# Mutating a minibinder against methionine–tRNA ligase subunit beta

The surface this binder covers is made mostly of loops, with a few stretches of strand, and mixes charged, polar and hydrophobic side chains. It belongs to methionine–tRNA ligase subunit beta from Oscillospiraceae.

Target, possibly one domain of the protein: MEPNELKQEPFKAEIELEDFQKLDFRVCQVVACEEVVKSRNFLKLTVNDGQGERTIMSTIRSYYKPEELVGKKIVVLVNLKPHKFCGVVSEGMLIAVDMPEQDDCKVLFAHDDCPVGQSVS

Starting minibinder, 65 residues: SEREREARFYNQVAEALRNEDYARASQLIDDFEASDEAIAEIMERLWEEYPEQKARLEATRDPWR

Modelled complex:
Amino acid sequence: MEPNELKQEPFKAEIELEDFQKLDFRVCQVVACEEVVKSRNFLKLTVNDGQGERTIMSTIRSYYKPEELVGKKIVVLVNLKPHKFCGVVSEGMLIAVDMPEQDDCKVLFAHDDCPVGQSVS
Amino acid sequence: SEREREARFYNQVAEALRNEDYARASQLIDDFEASDEAIAEIMERLWEEYPEQKARLEATRDPWR
């Protein structure tokens, strides 16, 4: 595929403002990150969410080493219902850019001066 | 024995993968408890034998970032 022929997914159906307002996005700071022995796809992140720590299981292991993430500020959907992966309960989802045609994925990082726990909208 | 428990785990996951039952395969993996070394060895054997199914199982988890 030629680089100038990248295709974008069609836009999803329209939603109401109240649907968007149900989503609780927060700036979280990565305080620990480790590989998971039961999966070669997941990293286990421990993040400061401004009120405590939570665990986020994320399928970014092929794209990031743990040391690249520790200390970084990321955007997390914090009110996603918990799900268990690889024996670990995940309490949210980080936001990233999928680049499947480049076989890549890029985490969206918040600026260093953003307050930890601050709402994102 | 521990070796028999490991063999049963391997076979249960292999069967789930052959049947394309990735929810069951994931649940079996989630629930299995052993040393990190044993788990790593078993998973390596599974993925060597079922590389296509590994990719399909991982794809079911791709929406989870």
């Amino acid at each position: 595929m030629e680089p100038n022929e990248l295709k974008q997914e069609p836009f999803k159906a329209e939603i109401e403002l109240e649907d968007f307002q149900k989503l609780d996005f927060r700036v979280c700071q990565v305080v620990a990150c480790e590989e998971v022995v039961k999966s070669r796809n997941f990293l286990k992140l421990t993040v400061n969410d401004g009120q405590g720590e939570r665990t986020i299981m994320s399928t970014i292991r092929s794209y990031y080493k743990p040391e690249e993430l520790v200390g970084k500020k990321i955007v997390v959907l914090v009110n996603l219902k918990p799900h268990k992966f690889c024996g670990v309960v995940s309490e949210g989802m980080l936001i990233a850019v999928d680049m499947p045609e480049q076989d890549d994925c890029k985490v969206l990082f918040a600026h260093d001066d953003c307050p930890v726990g601050q709402s994102v909208s | 024995s521990e070796r028999e428990r490991e063999a049963r785990f391997y076979n249960q996951v292999a069967e789930a993968l052959r049947n394309e039952d990735y929810a069951r395969a994931s649940q079996l993996i989630d629930d299995f408890e052993a040393s990190d070394e044993a788990i790593a060895e078993i998973m390596e054997r599974l993925w060597e034998e079922y590389p296509e199914q590994k990719a399909r199982l991982e794809a079911t988890r791709d929406p989870w970032r």

All structures and outcomes here come from comparing computed models of the complex, and none is measured. Each round mutates the incumbent, the best design so far.

## Round 1: R65K

Q: Does R65K make the binder bind the target better?

A: No, predicted binding stays about the same, and the starting design remains the incumbent. The mutation keeps a positive charge on the binder's last residue. Neither version docks reliably enough to interpret contacts.

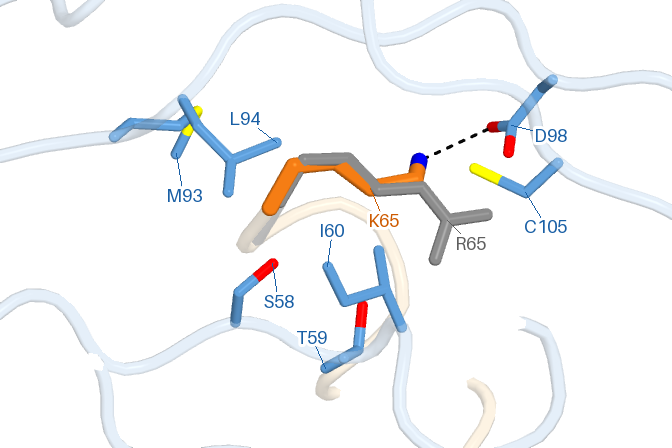
R65K, with the old side chain gray, the new one orange, and target residues including Ser58, Met93 and Asp98 blue. In every panel, a dashed line is a polar contact in that particular model; the text counts only contacts that most of the models share.

## Round 2: R61K

Q: Would the R61K variant bind less well than the incumbent?

A: Yes, it is predicted to bind less well and is dropped. Position 61 begins the binder's terminal loop. With both placements uncertain, contacts cannot explain the loss.

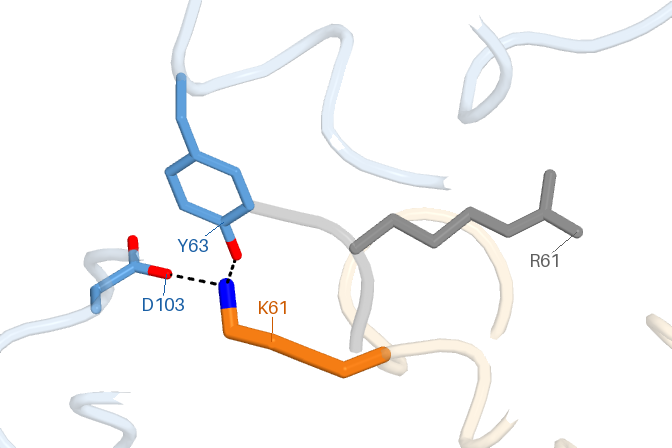
R61K with target Tyr63 and Asp103, the old binder laid onto the new pose.

## Round 3: R61L

Q: Does R61L leave affinity intact?

A: Yes, modelled affinity is intact but no higher, so arginine stays. Trading the charge for an aliphatic side chain still leaves the binder's placement unsettled.

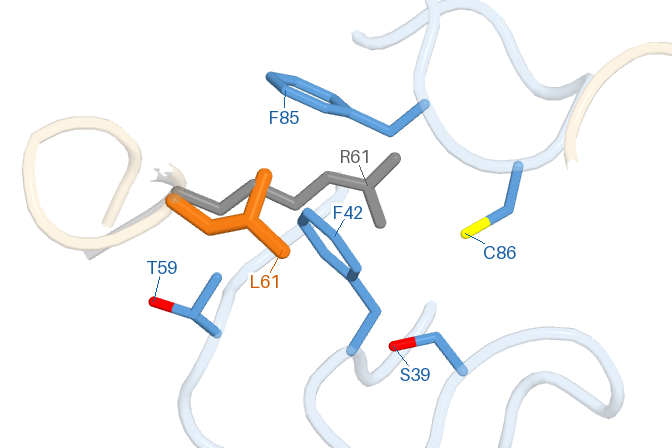
R61L with target Ser39, Phe42, Thr59, Phe85 and Cys86.

## Round 4: R61Y

Q: Is R61Y tolerated without loss of affinity?

A: Yes, and predicted affinity even improves, making this the incumbent. The binder now docks convincingly, with its Tyr61 against target Phe42 and Phe85. Since neither lysine nor leucine helps, an aromatic ring probably suits these phenylalanines particularly well.

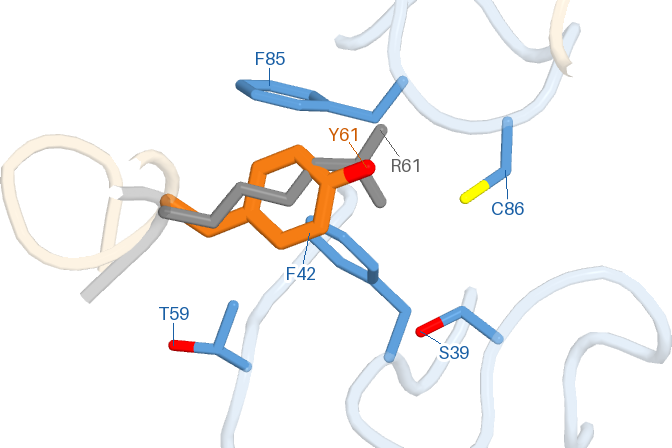
R61Y with target Ser39, Phe42, Thr59, Phe85 and Cys86.

## Round 5: D30N

Q: Does D30N strengthen binding?

A: No, computed binding is about the same, so aspartate stays. In binder helix 2, either side chain hydrogen-bonds to the backbone of target Cys86 and Gly87, while its own backbone bonds to target Lys38. Asparagine rests against target Lys84 in place of Cys86. The negative charge appears dispensable.

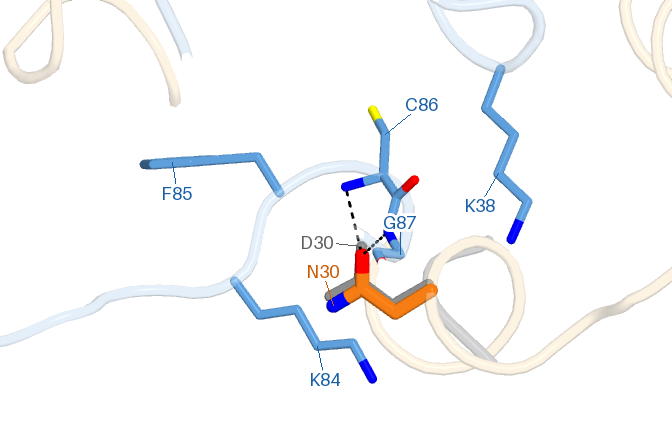
D30N with target Lys38, Lys84, Phe85, Cys86 and Gly87.

## Round 6: A14S

Q: Would the A14S variant bind less well than the incumbent?

A: No, it is expected to bind about as well, and it is not kept. Neither alanine nor serine at this spot in binder helix 1 makes lasting contact with the target.

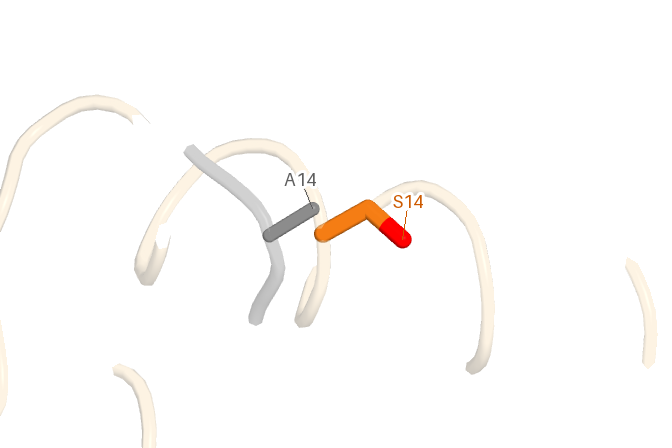
A14S, with no target residue close enough to draw.

## Round 7: K54M

Q: Does K54M leave affinity unchanged?

A: No, predicted affinity actually rises greatly, and K54M joins R61Y in the incumbent. Lys54 in binder helix 4 lies near target Arg40, another positive charge. Methionine makes no persistent contact, so the gain probably comes from removing repulsion.

The interface also shifts. Binder Met43 now meets target Lys38, binder Trp47 lies against target Arg40, and binder Glu58 hydrogen-bonds to target Ser39. Binder Asp36, Trp64 and Arg65 lose their respective contacts with target Val37, Leu80 and Ser58.

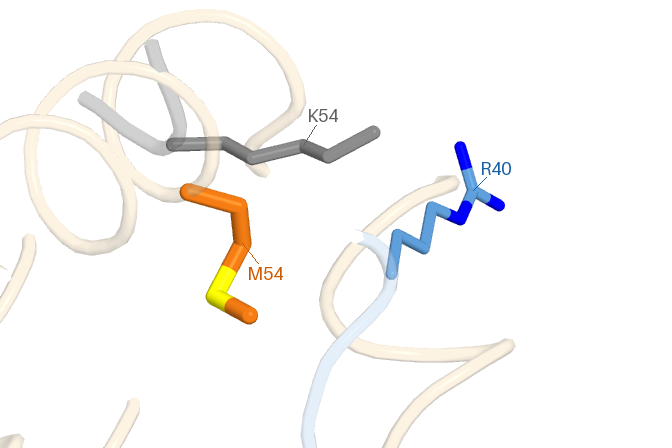
K54M with target Arg40.

## Round 8: E58Y

Q: Is E58Y tolerated without loss of affinity?

A: No, modelled affinity falls sharply, so glutamate stays. Glu58 in binder helix 4 hydrogen-bonds to target Ser39 and Asn41 and to the backbone of Arg40 and Asn41. Tyrosine instead touches target Ser39 and bonds to the backbone of Lys38, while binder Tyr61 loses target Cys86. A bulky ring with a hydroxyl apparently cannot replace the carboxylate's network.

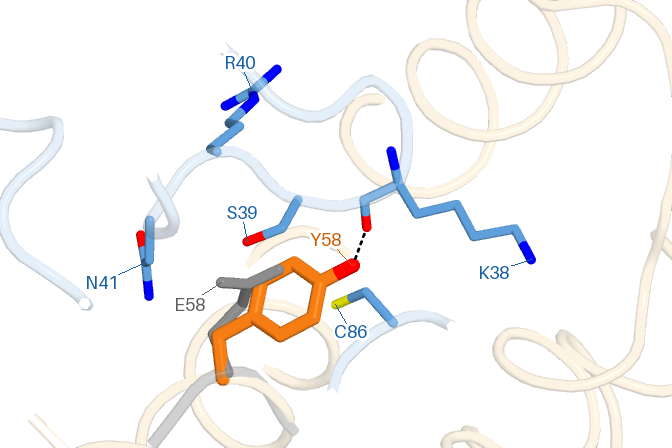
E58Y with target Lys38, Ser39, Arg40, Asn41 and Cys86.

## Round 9: I29W

Q: Does I29W make the binder bind better?

A: No, it is predicted to bind worse and is discarded. In binder helix 2, both residues lie against target Lys38 and bond to it through their backbone. Binder Asp30, however, loses its backbone bond to that lysine and now touches target Lys84, suggesting that the larger ring disturbs the local fit.

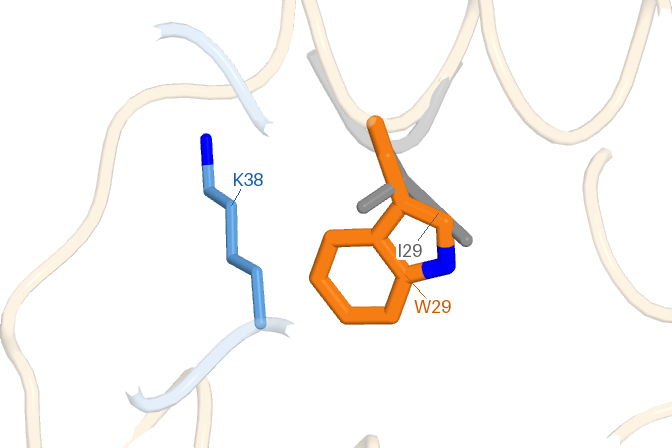
I29W with target Lys38.

## Round 10: W47M

Q: Would the W47M variant bind less well than the incumbent?

A: Yes, computed binding weakens, so tryptophan stays. Methionine still reaches target Arg40 from binder helix 3, but binder Glu58 loses its bond to the backbone of target Asn41. Tryptophan's broad ring may support the arginine better and so steady its loop.

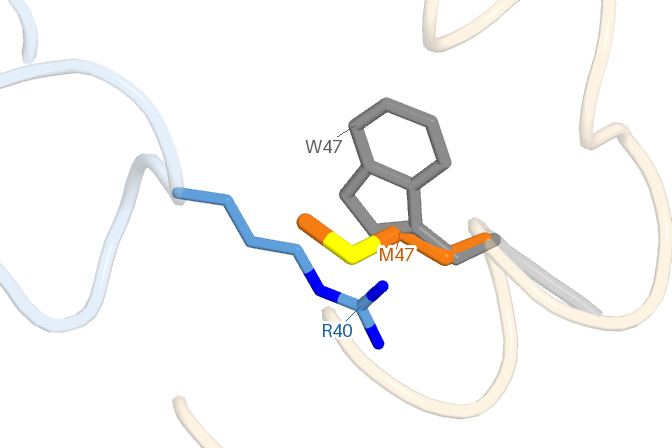
W47M with target Arg40.

## Round 11: Q53E

Q: Does Q53E leave affinity intact?

A: Yes, predicted affinity holds level, and the incumbent stands. Neither residue at this position in binder helix 4 engages the target consistently, which may be why the added charge matters little.

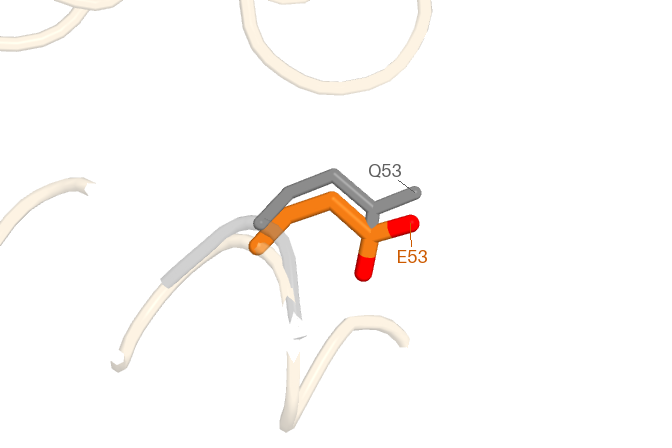
Q53E, with no target residue near enough to show.

## Round 12: E58L

Q: Can the binder take E58L without losing affinity?

A: No, the predicted loss is large, and the mutation is dropped. Leucine touches target Asn41 but cannot make glutamate's hydrogen bonds to that loop, and binder Tyr61 again loses target Cys86. Together with E58Y, this points to the polar network as what matters here.

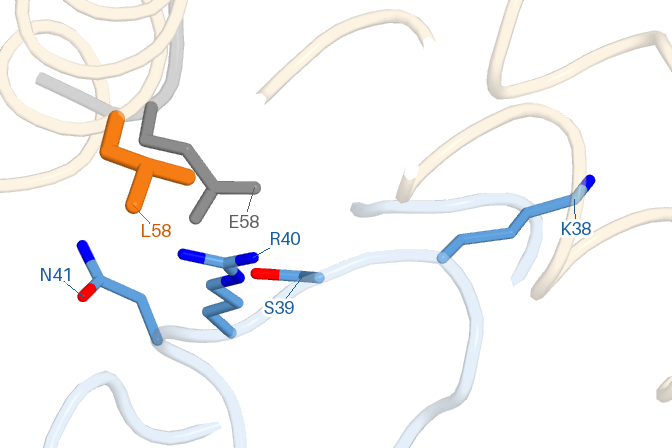
E58L with target Lys38, Ser39, Arg40 and Asn41.

## Round 13: T60S

Q: Does T60S improve binding?

A: No, modelled binding stays about the same, and threonine is retained. The mutation removes a methyl group in binder helix 4, at a position with no stable target contact before or after.

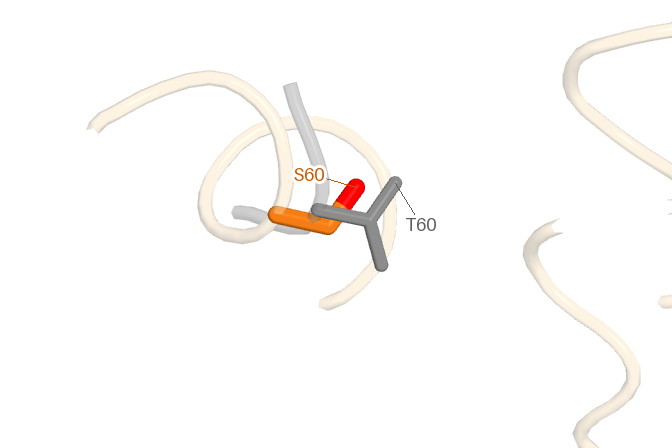
T60S, with no target residue within drawing range.

## Round 14: P63E

Q: Would the P63E variant bind more weakly than the incumbent?

A: No, it is expected to bind about equally well, so proline stays. Pro63 in the binder's terminal loop has no regular partner, and glutamate only grazes target Met93. A new bond from binder Arg65 to the backbone of target Thr59 brings no evident benefit.

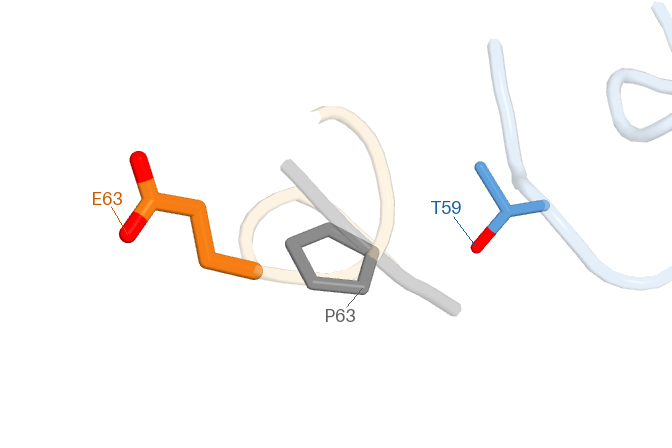
P63E with target Thr59.

## Round 15: W64Y

Q: Does W64Y preserve affinity?

A: Yes, computed affinity is preserved, without a gain that would displace the incumbent. In the binder's terminal loop, Trp64 brushes target Thr59, Ile60 and Asp98, whereas tyrosine settles against target His83 and Phe85. The tail seems to have comparably good alternative positions.

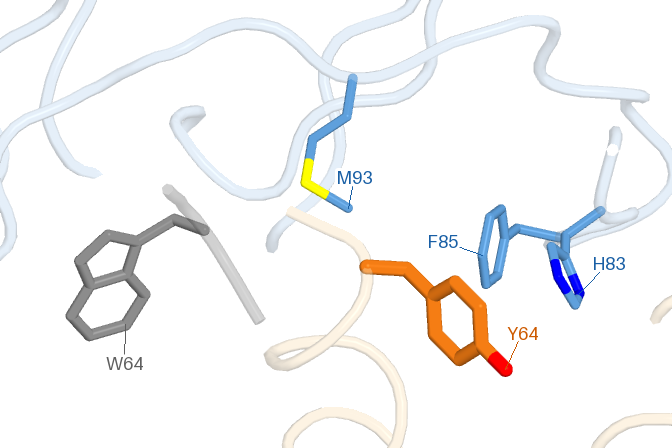
W64Y with target His83, Phe85 and Met93, the old binder laid onto the new pose.

## Round 16: I39A

Q: Is I39A tolerated without loss of affinity?

A: No, predicted affinity drops, so isoleucine stays. Ile39 in binder helix 3 nestles against target Val37 and Lys38, while alanine scarcely reaches Val37. Binder Asp30 also loses its backbone bond to target Lys38. The missing hydrophobic bulk probably loosens the fit around this loop.

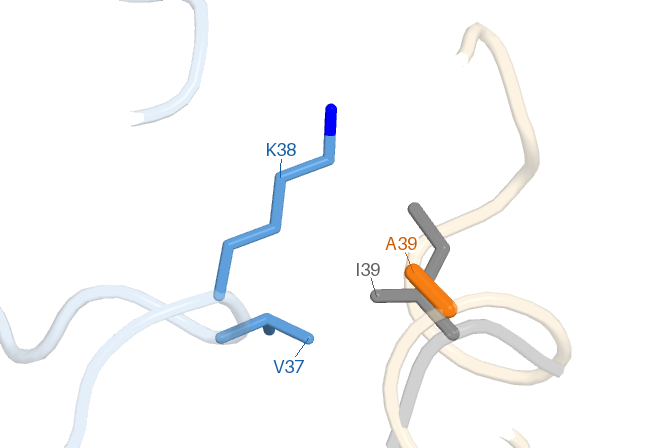
I39A with target Val37 and Lys38.

## Round 17: F32Y

Q: Does F32Y make the binder hold the target more tightly?

A: No, modelled binding is about the same, and phenylalanine remains. This binder loop residue bonds to target Lys38 through its backbone, which it does with or without the added hydroxyl.

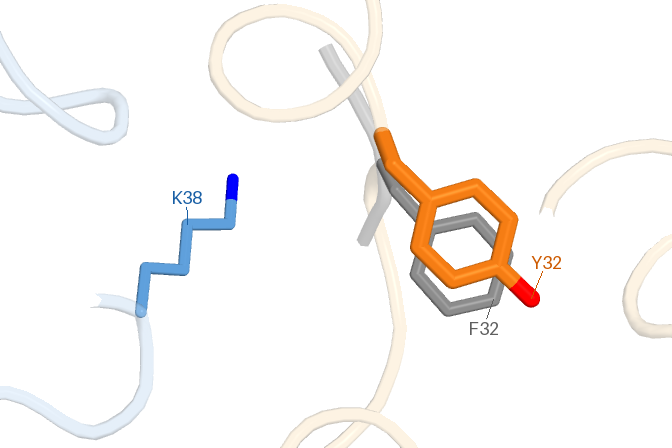
F32Y with target Lys38.

## Round 18: W47E

Q: Would the W47E variant bind less well than the incumbent?

A: Yes, it is predicted to bind less well and is set aside. Glutamate still lies against target Arg40, but binder Glu58 again loses its bond to the backbone of target Asn41. An opposite charge, like methionine's flexible chain, seems a poor substitute for an aromatic face.

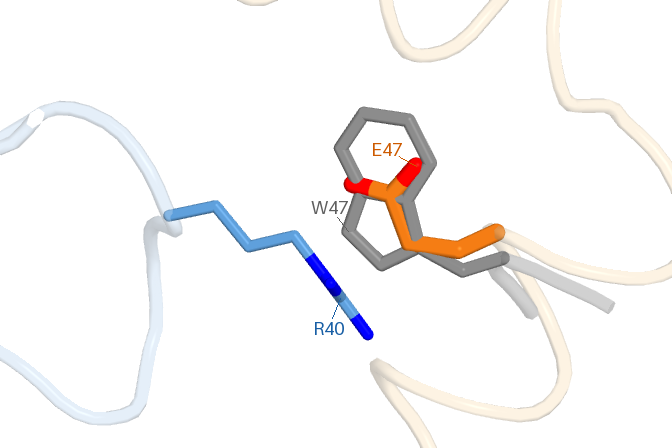
W47E with target Arg40.

## The final design

The best design carries R61Y+K54M and is predicted to bind far better than the start, with a confidently modelled interface.

Final sequence: SEREREARFYNQVAEALRNEDYARASQLIDDFEASDEAIAEIMERLWEEYPEQMARLEATYDPWR

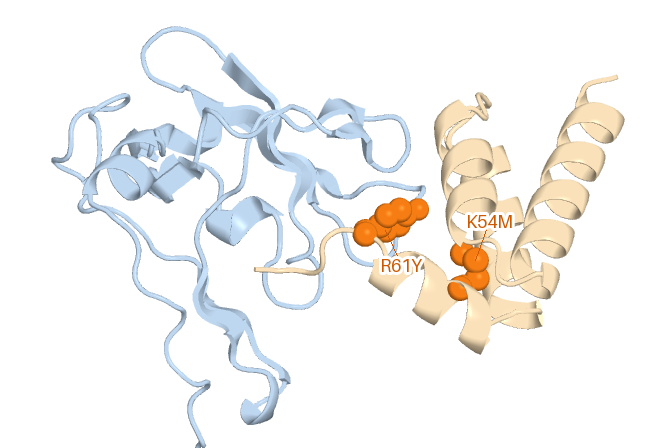
The whole final complex, with the target pale blue, the binder pale orange, and the side chains of R61Y+K54M as orange spheres.

## What this target wants

The predictions favor a binder that grips the target loop from Val37 to Phe42. Binder position 58 is the most sensitive to loss among those tried, and calls for a hydrogen-bond acceptor such as glutamate facing target Ser39, Arg40 and Asn41. Aromatic rings are favored at binder position 47, against target Arg40, and at binder position 61, against target Phe42, Phe85 and Cys86.

Target Lys38 is held by the backbones of binder Ile29, Asp30 and Phe32, and by the hydrophobic side chains of binder Ile29, Ile39 and Met43. Either aspartate or asparagine at binder position 30 can bond to the backbone of target Cys86 and Gly87.

On the binder, the predictions favor avoiding a positive charge at position 54, tyrosine or leucine at 58, a bulky ring at 29, a very small side chain at 39, and the loss of the ring at 47.